Redesigning a minibinder against bacteriohemerythrin

The target is bacteriohemerythrin from Solidesulfovibrio: MALLAWSDRLSVNIAEIDNQHHKLVDMVNELHDAMKSGKAETVLMRIVKELKQYAATHFALEEKYMKGNNYPEYQIHKTEHDKFVAKVVQVESDCNKGKCAMSMDILSFLSGWLVNHIKGTDKKYGPFLNNCGIH

The starting design is a 78-residue minibinder: NKEKEEIEKIEKEEAKTFEKELAKDLKKVKKSKLSSSKKSLIIQLLIMRFQFNIALLSEENQKKAYKEEYKIIKKILN

Modelled complex:
């Protein structure tokens, strides 16, 4: 049973972005399943690293659309992206030093941040970018 | 408008379904022979899943569902 069920309520009405959001949801669910089944820390760390790398690629696409079309709230949106990346980098650093036990707090942060960012912050750019011809 | 009211009615029924599923699953975990640490993990995951399903609803229906979550947890887990 997945932690996060994809819902059309999460759509931002941009097909490429919705597909990338779906992949991010899948990665959070992969981390959840690995933790629930008691996978080794090295497996959990690999999933977090892959999620970070994909999120950075995904954020770059969103920022390209927003900046390239003069989206008024681009800077506020980018700040949320930067804070997420900084947090994940900190988690990785702590775990590489043996100071991190993959915990419910980390899963809760990743899943909560992702859902709230998609349904709130990302949804705001949808109508704007659609009006610029991006679907 | 009429469309908004229909959506909120559908959301109330969805929330009731999520509430019933949470209660059922919490009872199963409480009665299980799992270790205390495994029970705690599963309970946290069940609550997180409920909260994510509720988070996709309107703020009004979220507020009602969180109140029901508290009642369900108190009744089943003490």
């Amino acid at each position: 049973m997945a932690l996060l069920a994809w819902s059309d309520r999460l759509s931002v009405n941009i097909a490429e972005i919705d597909n990338q959001h779906h992949k991010l949801v899948d990665m959070v669910n992969e981390l959840h399943d690995a933790m629930k089944s008691g996978k080794a820390e090295t497996v959990l760390m690999r999933i977090v690293k892959e999620l970070k790398q994909y999120a950075a690629t995904h954020f770059a696409l969103e920022e390209k659309y927003m900046k390239g079309n003069n989206y008024p709230e681009y800077q506020i949106h980018k700040t949320e992206h930067d804070k997420f990346v900084a947090k994940v980098v900190q988690v990785e650093s702590d775990c590489n030093k043996g100071k991190c036990a993959m915990s419910m707090d980390i899963l809760s942060f990743l899943s909560g941040w992702l859902v709230n960012h998609i349904k709130g912050t990302d949804k705001k750019y949808g109508p704007f970018l659609n009006n610029c011809g991006i679907h | 408008n009429k469309e908004k009211e229909e959506i909120e009615k559908i959301e109330k029924e969805e929330a009731k379904t999520f509430e019933k599923e949470l209660a059922k699953d919490l009872k199963k975990v409480k009665k299980s022979k799992l270790s205390s640490s495994k029970k705690s993990l599963i309970i946290q995951l069940l609550i997180m899943r409920f909260q994510f399903n509720i988070a996709l609803l309107s703020e009004e229906n979220q507020k009602k569902a969180y109140k029901e979550e508290y009642k369900i947890i108190k009744k089943i887990l003490n």

All structures and effects described here come from computational prediction of the binding interface, and none has been measured.

What does L56F do to the starting design, our first parent? Leu56, in the binder's second helix, rests against the target's Leu10. Predicted binding is weaker after the replacement. The model cannot place the variant on the target with confidence, so there are no new contacts to explain the loss.

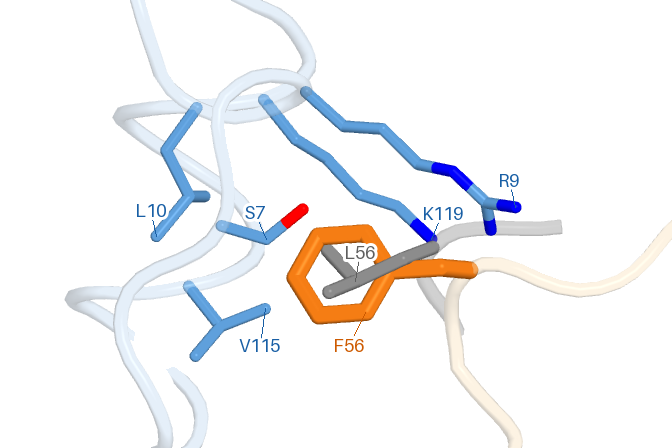
L56F near the target's Arg9 and Leu10, with the old side chain in gray, the new one in orange and target residues in blue. Only one of the repeated predictions is pictured each time, with dashes for its possible hydrogen bonds; some don't hold up in repeat predictions, and the text doesn't count them.

How does R49M fare? Arg49, also in the second helix, lies against the target's Met1 and Leu3. This variant is expected to be a much weaker binder, and its position on the target is uncertain. Methionine might seem a natural partner for two nonpolar residues, but arginine may supply something it lacks: a long stem for packing combined with a charged tip that is comfortable in water.

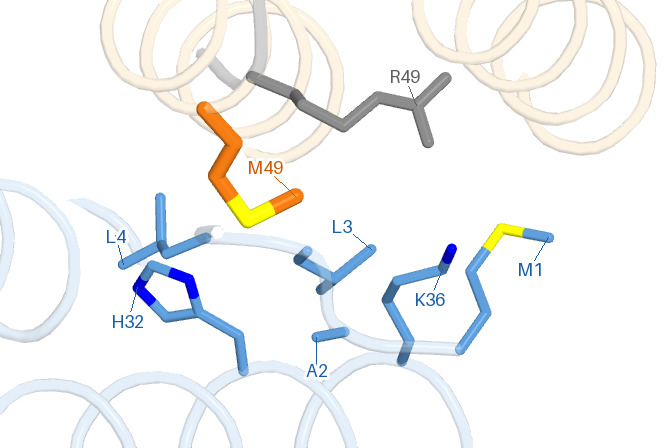
R49M near the target's Met1 and Leu3.

What happens with two aromatic replacements, K38W/F52Y? In the second helix, Lys38 hydrogen bonds to the backbone of the target's Lys36, while Phe52 touches the target's Leu3, Leu4, Ser111 and Gly112. The pair is computed to be strongly unfavorable, and no reliable complex emerges. Tryptophan removes a flexible, charged donor and tyrosine adds a hydroxyl to a packed ring, but this step cannot separate their effects.

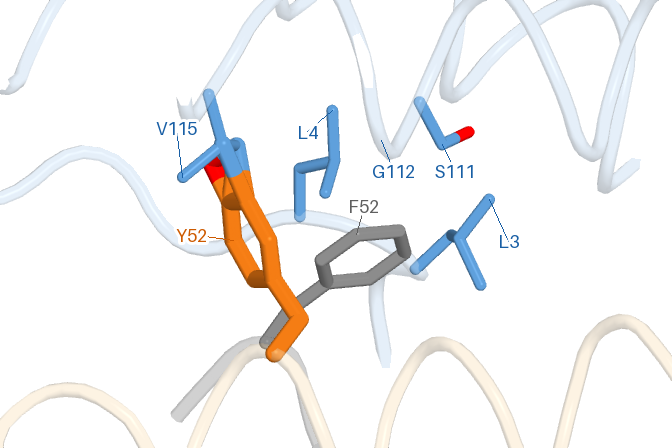
F52Y among the target's Leu3, Leu4, Ser111 and Gly112.

What about L56I, which keeps the size of the leucine touching the target's Leu10? Predicted binding is weaker, again without a dependable placement. Isoleucine branches closer to the backbone and suits helices somewhat less well, which could matter here, though there are no contacts to check that idea against.

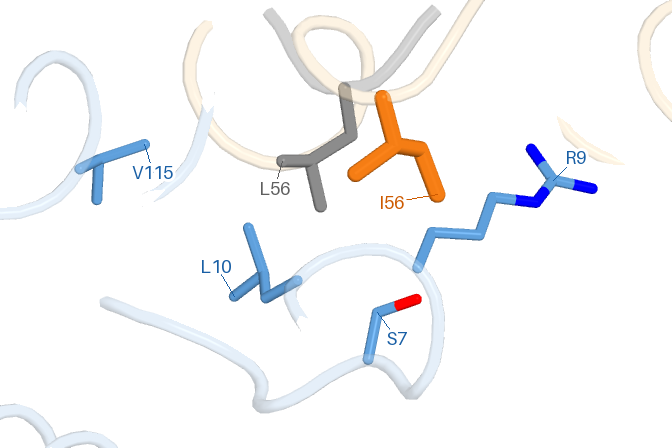
L56I near the target's Arg9 and Leu10.

Does K38R change anything? It keeps the positive charge of the lysine that bonds to the backbone of the target's Lys36. The replacement is computed to be favorable, and this design becomes the parent. Arg38 retains the hydrogen bond, and farther along the helix the binder's Phe52 gains contact with the target's Val115. Arginine's broad tip offers several hydrogen bond donors, which may make it easier to hold a backbone carbonyl and settle the helix.

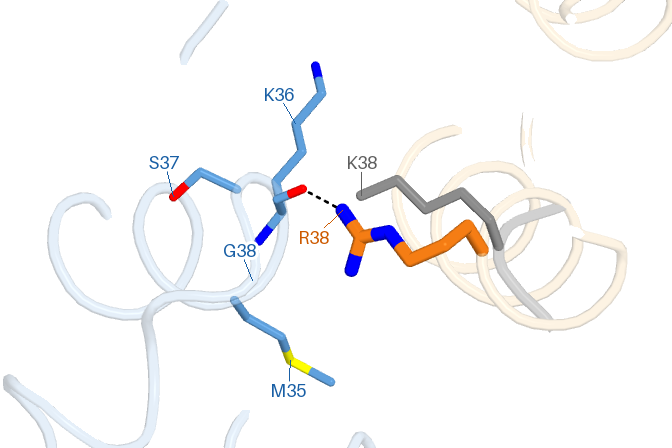
K38R beside the target's Met35, Lys36, Ser37 and Gly38.

How does the new parent respond to E14D/A55Q? Glu14, in the binder's first helix, forms a salt bridge with the target's Arg9, and Ala55, in the second, makes a backbone hydrogen bond to the target's Lys119. The result is expected to be a weaker binder. Both interactions survive, and Gln55 also reaches the target's Val115.

Elsewhere, the binder's Glu21 and Leu45 pick up the target's Met1 and Met35, respectively, while its Leu41 loses Met35 and its Phe52 loses Val115. That exchange suggests a less suitable seating of the binder, which either replacement could cause.

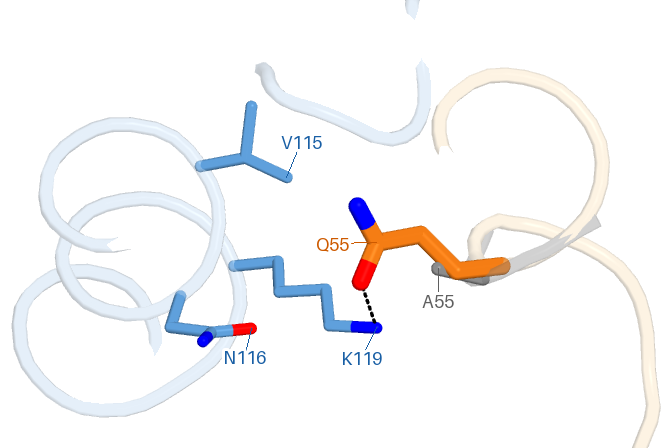
A55Q near the target's Val115, Asn116 and Lys119.

What does L56F do now that Arg38 is present? The leucine being replaced still touches the target's Leu10. Predicted binding is weaker than the parent's. This time the complex is clear enough to inspect, and Phe56 lies against the target's Arg9, Leu10 and Lys119. The contacts do not explain the decline, but they show that touching more of the target need not help.

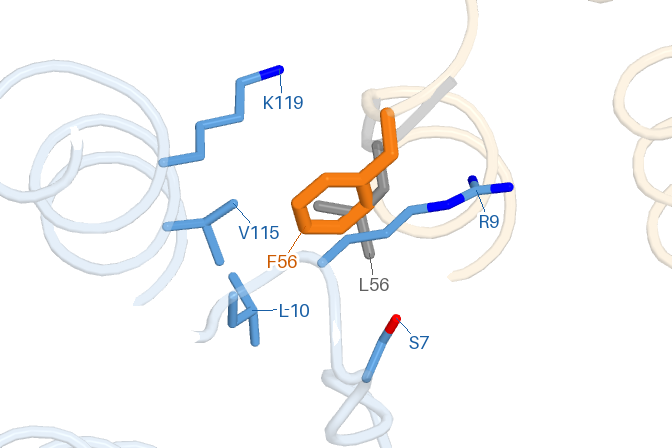
L56F among the target's Arg9, Leu10 and Lys119.

What is the effect of L41F? In this parent, Leu41 of the second helix packs against two target methionines, Met35 and Met104. The replacement is computed to be highly unfavorable. Phe41 keeps both partners, but the binder's Phe52 loses the target's Val115. A plausible reading is that the rigid ring props up the helix and disturbs packing three turns away.

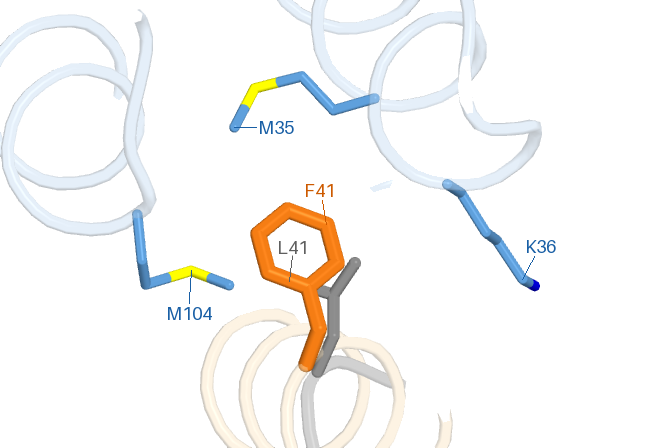
L41F beside the target's Met35 and Met104.

What if A55E puts a negative charge where the binder's alanine makes its backbone hydrogen bond to the target's Lys119? This design is expected to be a weaker binder. The backbone bond remains, but no salt bridge forms.

The binder's Glu21, Leu45 and Arg49 gain the target's Met1, Met35 and Ala2, respectively, while the Leu41 contact with Met35 and the Phe52 contact with Val115 disappear. Much the same rearrangement accompanied E14D/A55Q, suggesting that a longer side chain at position 55 shifts how the helix sits.

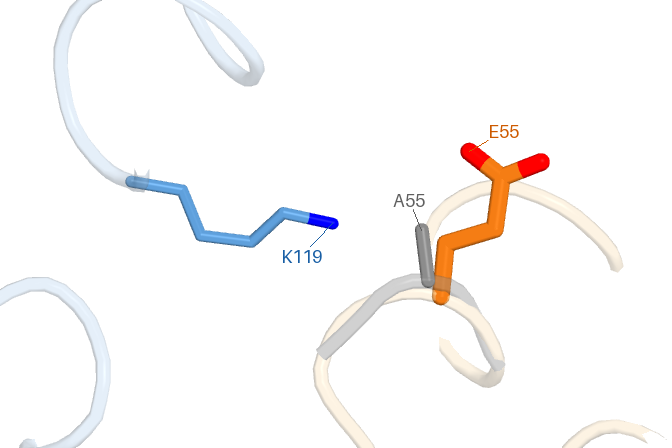
A55E near the target's Lys119.

Where does L45F lead? Leu45, one helical turn from the binder's Leu41, touches the target's His32, Lys36 and Met104. Predicted binding comes out weaker. Phe45 keeps all three partners and adds the target's Leu107, but Leu41 loses the target's Met35. The ring seems to gain its extra reach at the expense of its neighbor's fit.

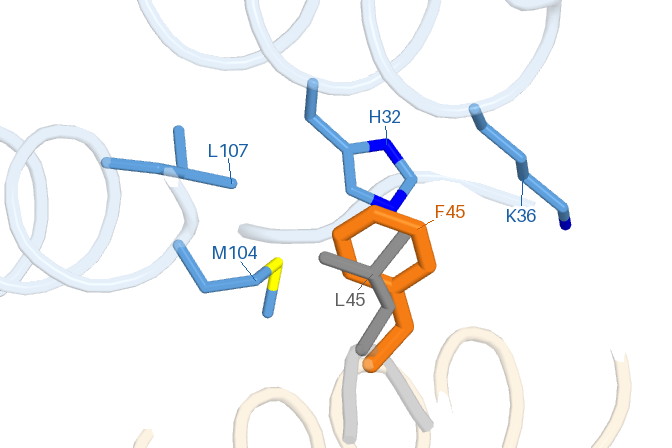
L45F among the target's His32, Lys36, Met104 and Leu107.

How does R38Q compare with the parent? The binder's arginine hydrogen bonds to the backbone of the target's Lys36, and glutamine is also a potential donor. The change is computed to be very unfavorable, leaving the binding arrangement unresolved. Glutamine is shorter than lysine or arginine and is neutral, so reach, charge or both probably matter. The target's Lys36 lies near the end of a helix, where exposed carbonyls often welcome a positive group.

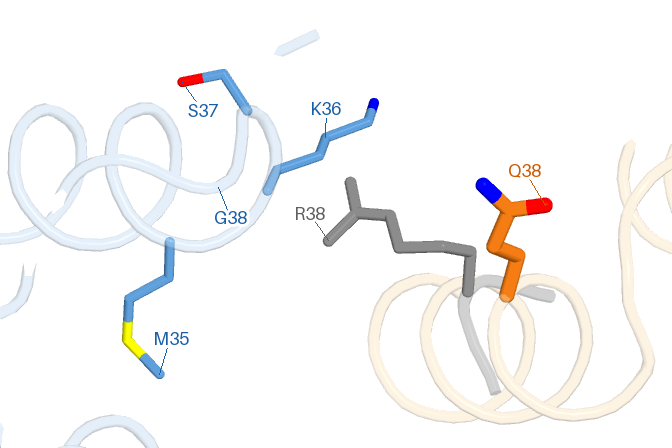
R38Q beside the target's Lys36, Ser37 and Gly38.

What comes of F52L? The binder's Phe52 now spans the target's Leu3, Leu4, Ser111, Gly112 and Val115. With leucine there, the design is expected to be a stronger binder, and it takes over as the parent. Leu52 keeps Leu3, Ser111 and Val115 while giving up Leu4 and Gly112. A compact, branched hydrophobic side chain may fit this patch more comfortably than a broad ring, even though it covers less.

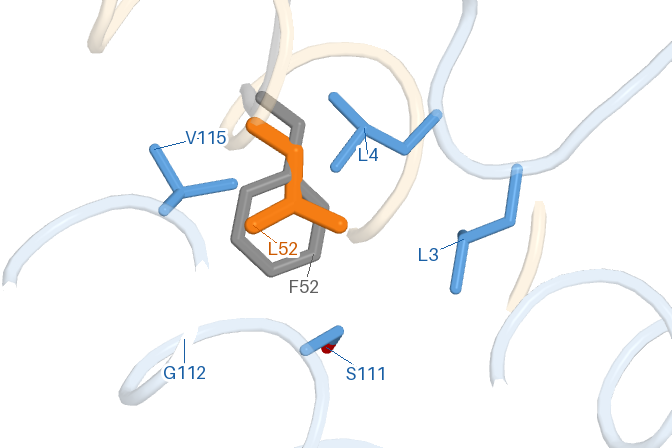
F52L among the target's Leu3, Leu4, Ser111, Gly112 and Val115.

How does L56F behave with leucine one turn away at position 52? In this parent, the binder's Leu56 touches the target's Arg9 and Leu10. Predicted binding is essentially unchanged, and the parent stays. Phe56 keeps both contacts, adds the target's Val115 and Lys119, and makes a backbone hydrogen bond to Arg9, while the binder's Leu52 picks up the target's Leu4. The smaller neighbor may make the ring easier to accommodate, a reminder that one replacement can act differently in different parents.

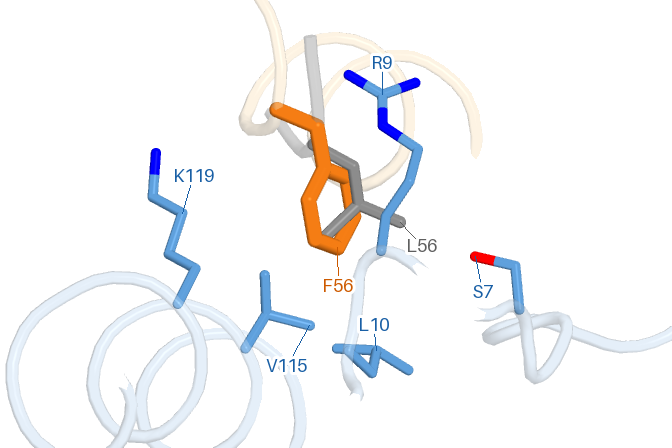
L56F among the target's Arg9, Leu10, Val115 and Lys119.

What do we get from L45I/N53D, both in the second helix? Leu45 packs against the target's His32, Lys36 and Met104, whereas Asn53 has no consistent partner on the target. Predicted binding is far weaker, and the variant finds no convincing position. Isoleucine reshapes a packed side chain, aspartate adds a charge, and both favor helices less than leucine does. Either replacement could be responsible.

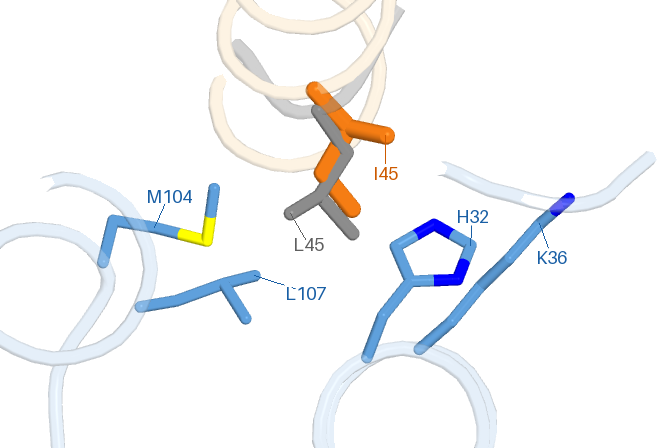
L45I among the target's His32, Lys36, Met104 and Leu107.

What happens when L52N puts a polar group of similar size in place of the leucine touching the target's Leu3, Ser111 and Val115? The replacement is computed to be unfavorable. Asn52 hydrogen bonds to Ser111 and touches the target's Leu4, but it loses Leu3 and Val115, and the binder's Leu41 loses the target's Met35. The hydrogen bond apparently cannot make up for the lost hydrophobic packing.

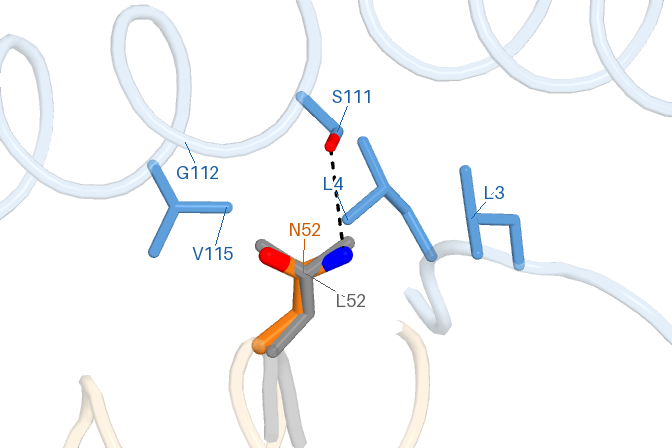
L52N among the target's Leu3, Leu4, Ser111 and Val115.

And L52M, which offers a flexible nonpolar side chain to the same target residues, Leu3, Ser111 and Val115? It is expected to be a weaker binder than the parent. Met52 keeps all three partners, so the contacts alone give no reason. Leucine's branched shape may fill the space better, with less flexibility to give up on binding.

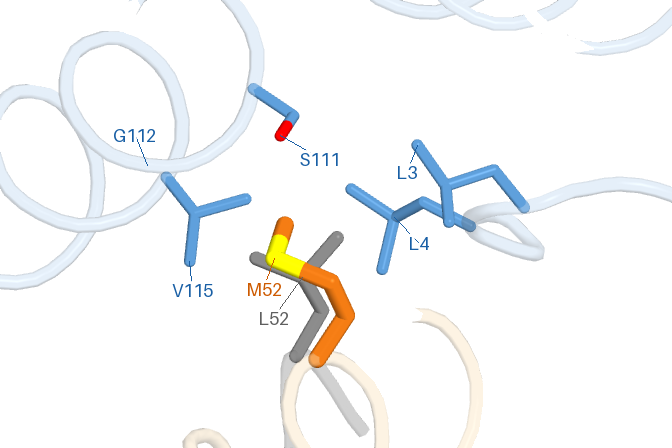
L52M among the target's Leu3, Ser111 and Val115.

What does E11H/M48L do? In this parent, Glu11 of the first helix forms a salt bridge with the target's Arg9, and Met48 of the second lies against the target's Leu3, Met104, Leu107 and Ser108. Predicted binding is stronger, and both replacements pass into the new parent.

His11 hydrogen bonds to Arg9 and packs against it, Leu48 keeps all of the methionine's partners, and the binder's Leu56 gains a backbone hydrogen bond to Arg9. The benefit could come from a better fit around Arg9, a less flexible side chain at position 48, or both.

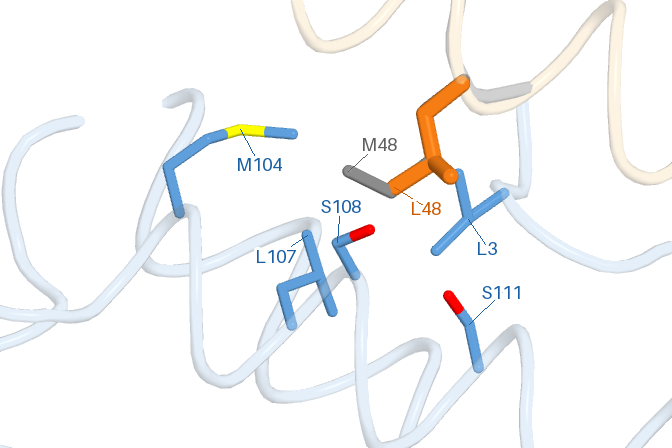
M48L among the target's Leu3, Met104, Leu107 and Ser108.

What follows from E14M, which replaces the binder's glutamate in the salt bridge with the target's Arg9? The change is computed to be unfavorable. Met14 touches Arg9 but cannot pair with its charge, and the binder's His11 stops packing against it. The glutamate probably both attracts the arginine and holds it where the histidine can meet it.

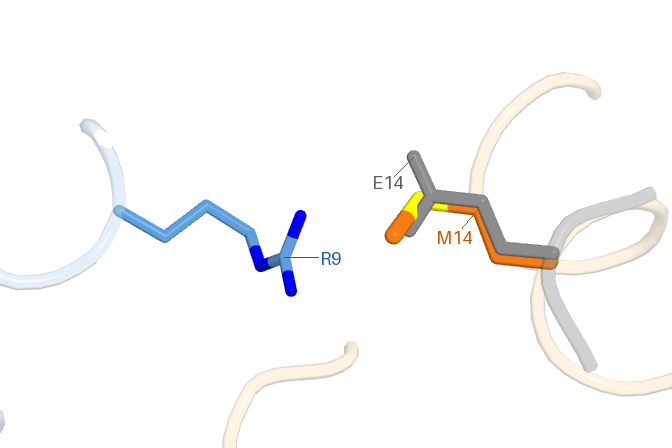
E14M beside the target's Arg9.

The best design overall carries E11H/K38R/M48L/F52L. It has a confidently modelled interface and is expected to be a much stronger binder than the starting design.

Its sequence is: NKEKEEIEKIHKEEAKTFEKELAKDLKKVKKSKLSSSRKSLIIQLLILRFQLNIALLSEENQKKAYKEEYKIIKKILN

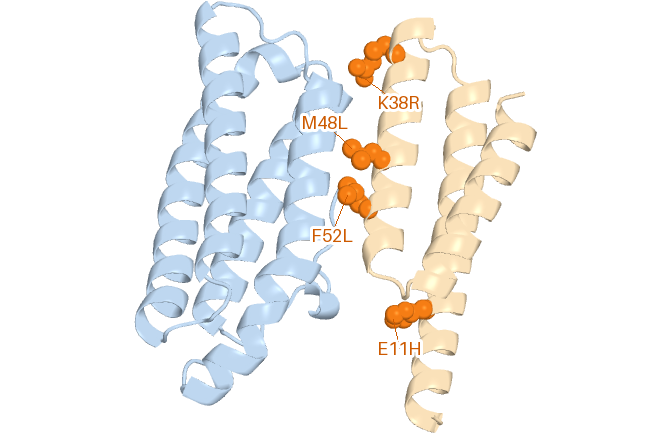
The final complex, with the target in pale blue, the binder in pale orange and the side chains that differ from the start as orange spheres.

For this target, the predictions favor a helix presenting a row of leucines at binder positions 41, 45, 48, 52 and 56. These cover a surface running from the target's Met35 and Met104, past Leu3 and Leu107, to Val115 and Leu10, with the binder's Gln44 and Arg49 packing alongside. Leucine is the best of the side chains tried at position 52, while its value at 48 is seen only together with His11.

Polar interactions secure the ends. The predictions favor arginine at binder position 38 for the backbone of the target's Lys36, glutamate at 14 with histidine at 11 for the target's Arg9, and a small alanine at 55, whose backbone bonds to the target's Lys119.

They argue against phenylalanine at binder positions 41 and 45, glutamine at 38, methionine at 14, 49 or 52, asparagine at 52, glutamate at 55 and isoleucine at 56. Phenylalanine at 56 is neutral at best. Throughout, a side chain that fits and preserves its neighbors' contacts tends to fare better than one that simply touches more of the target.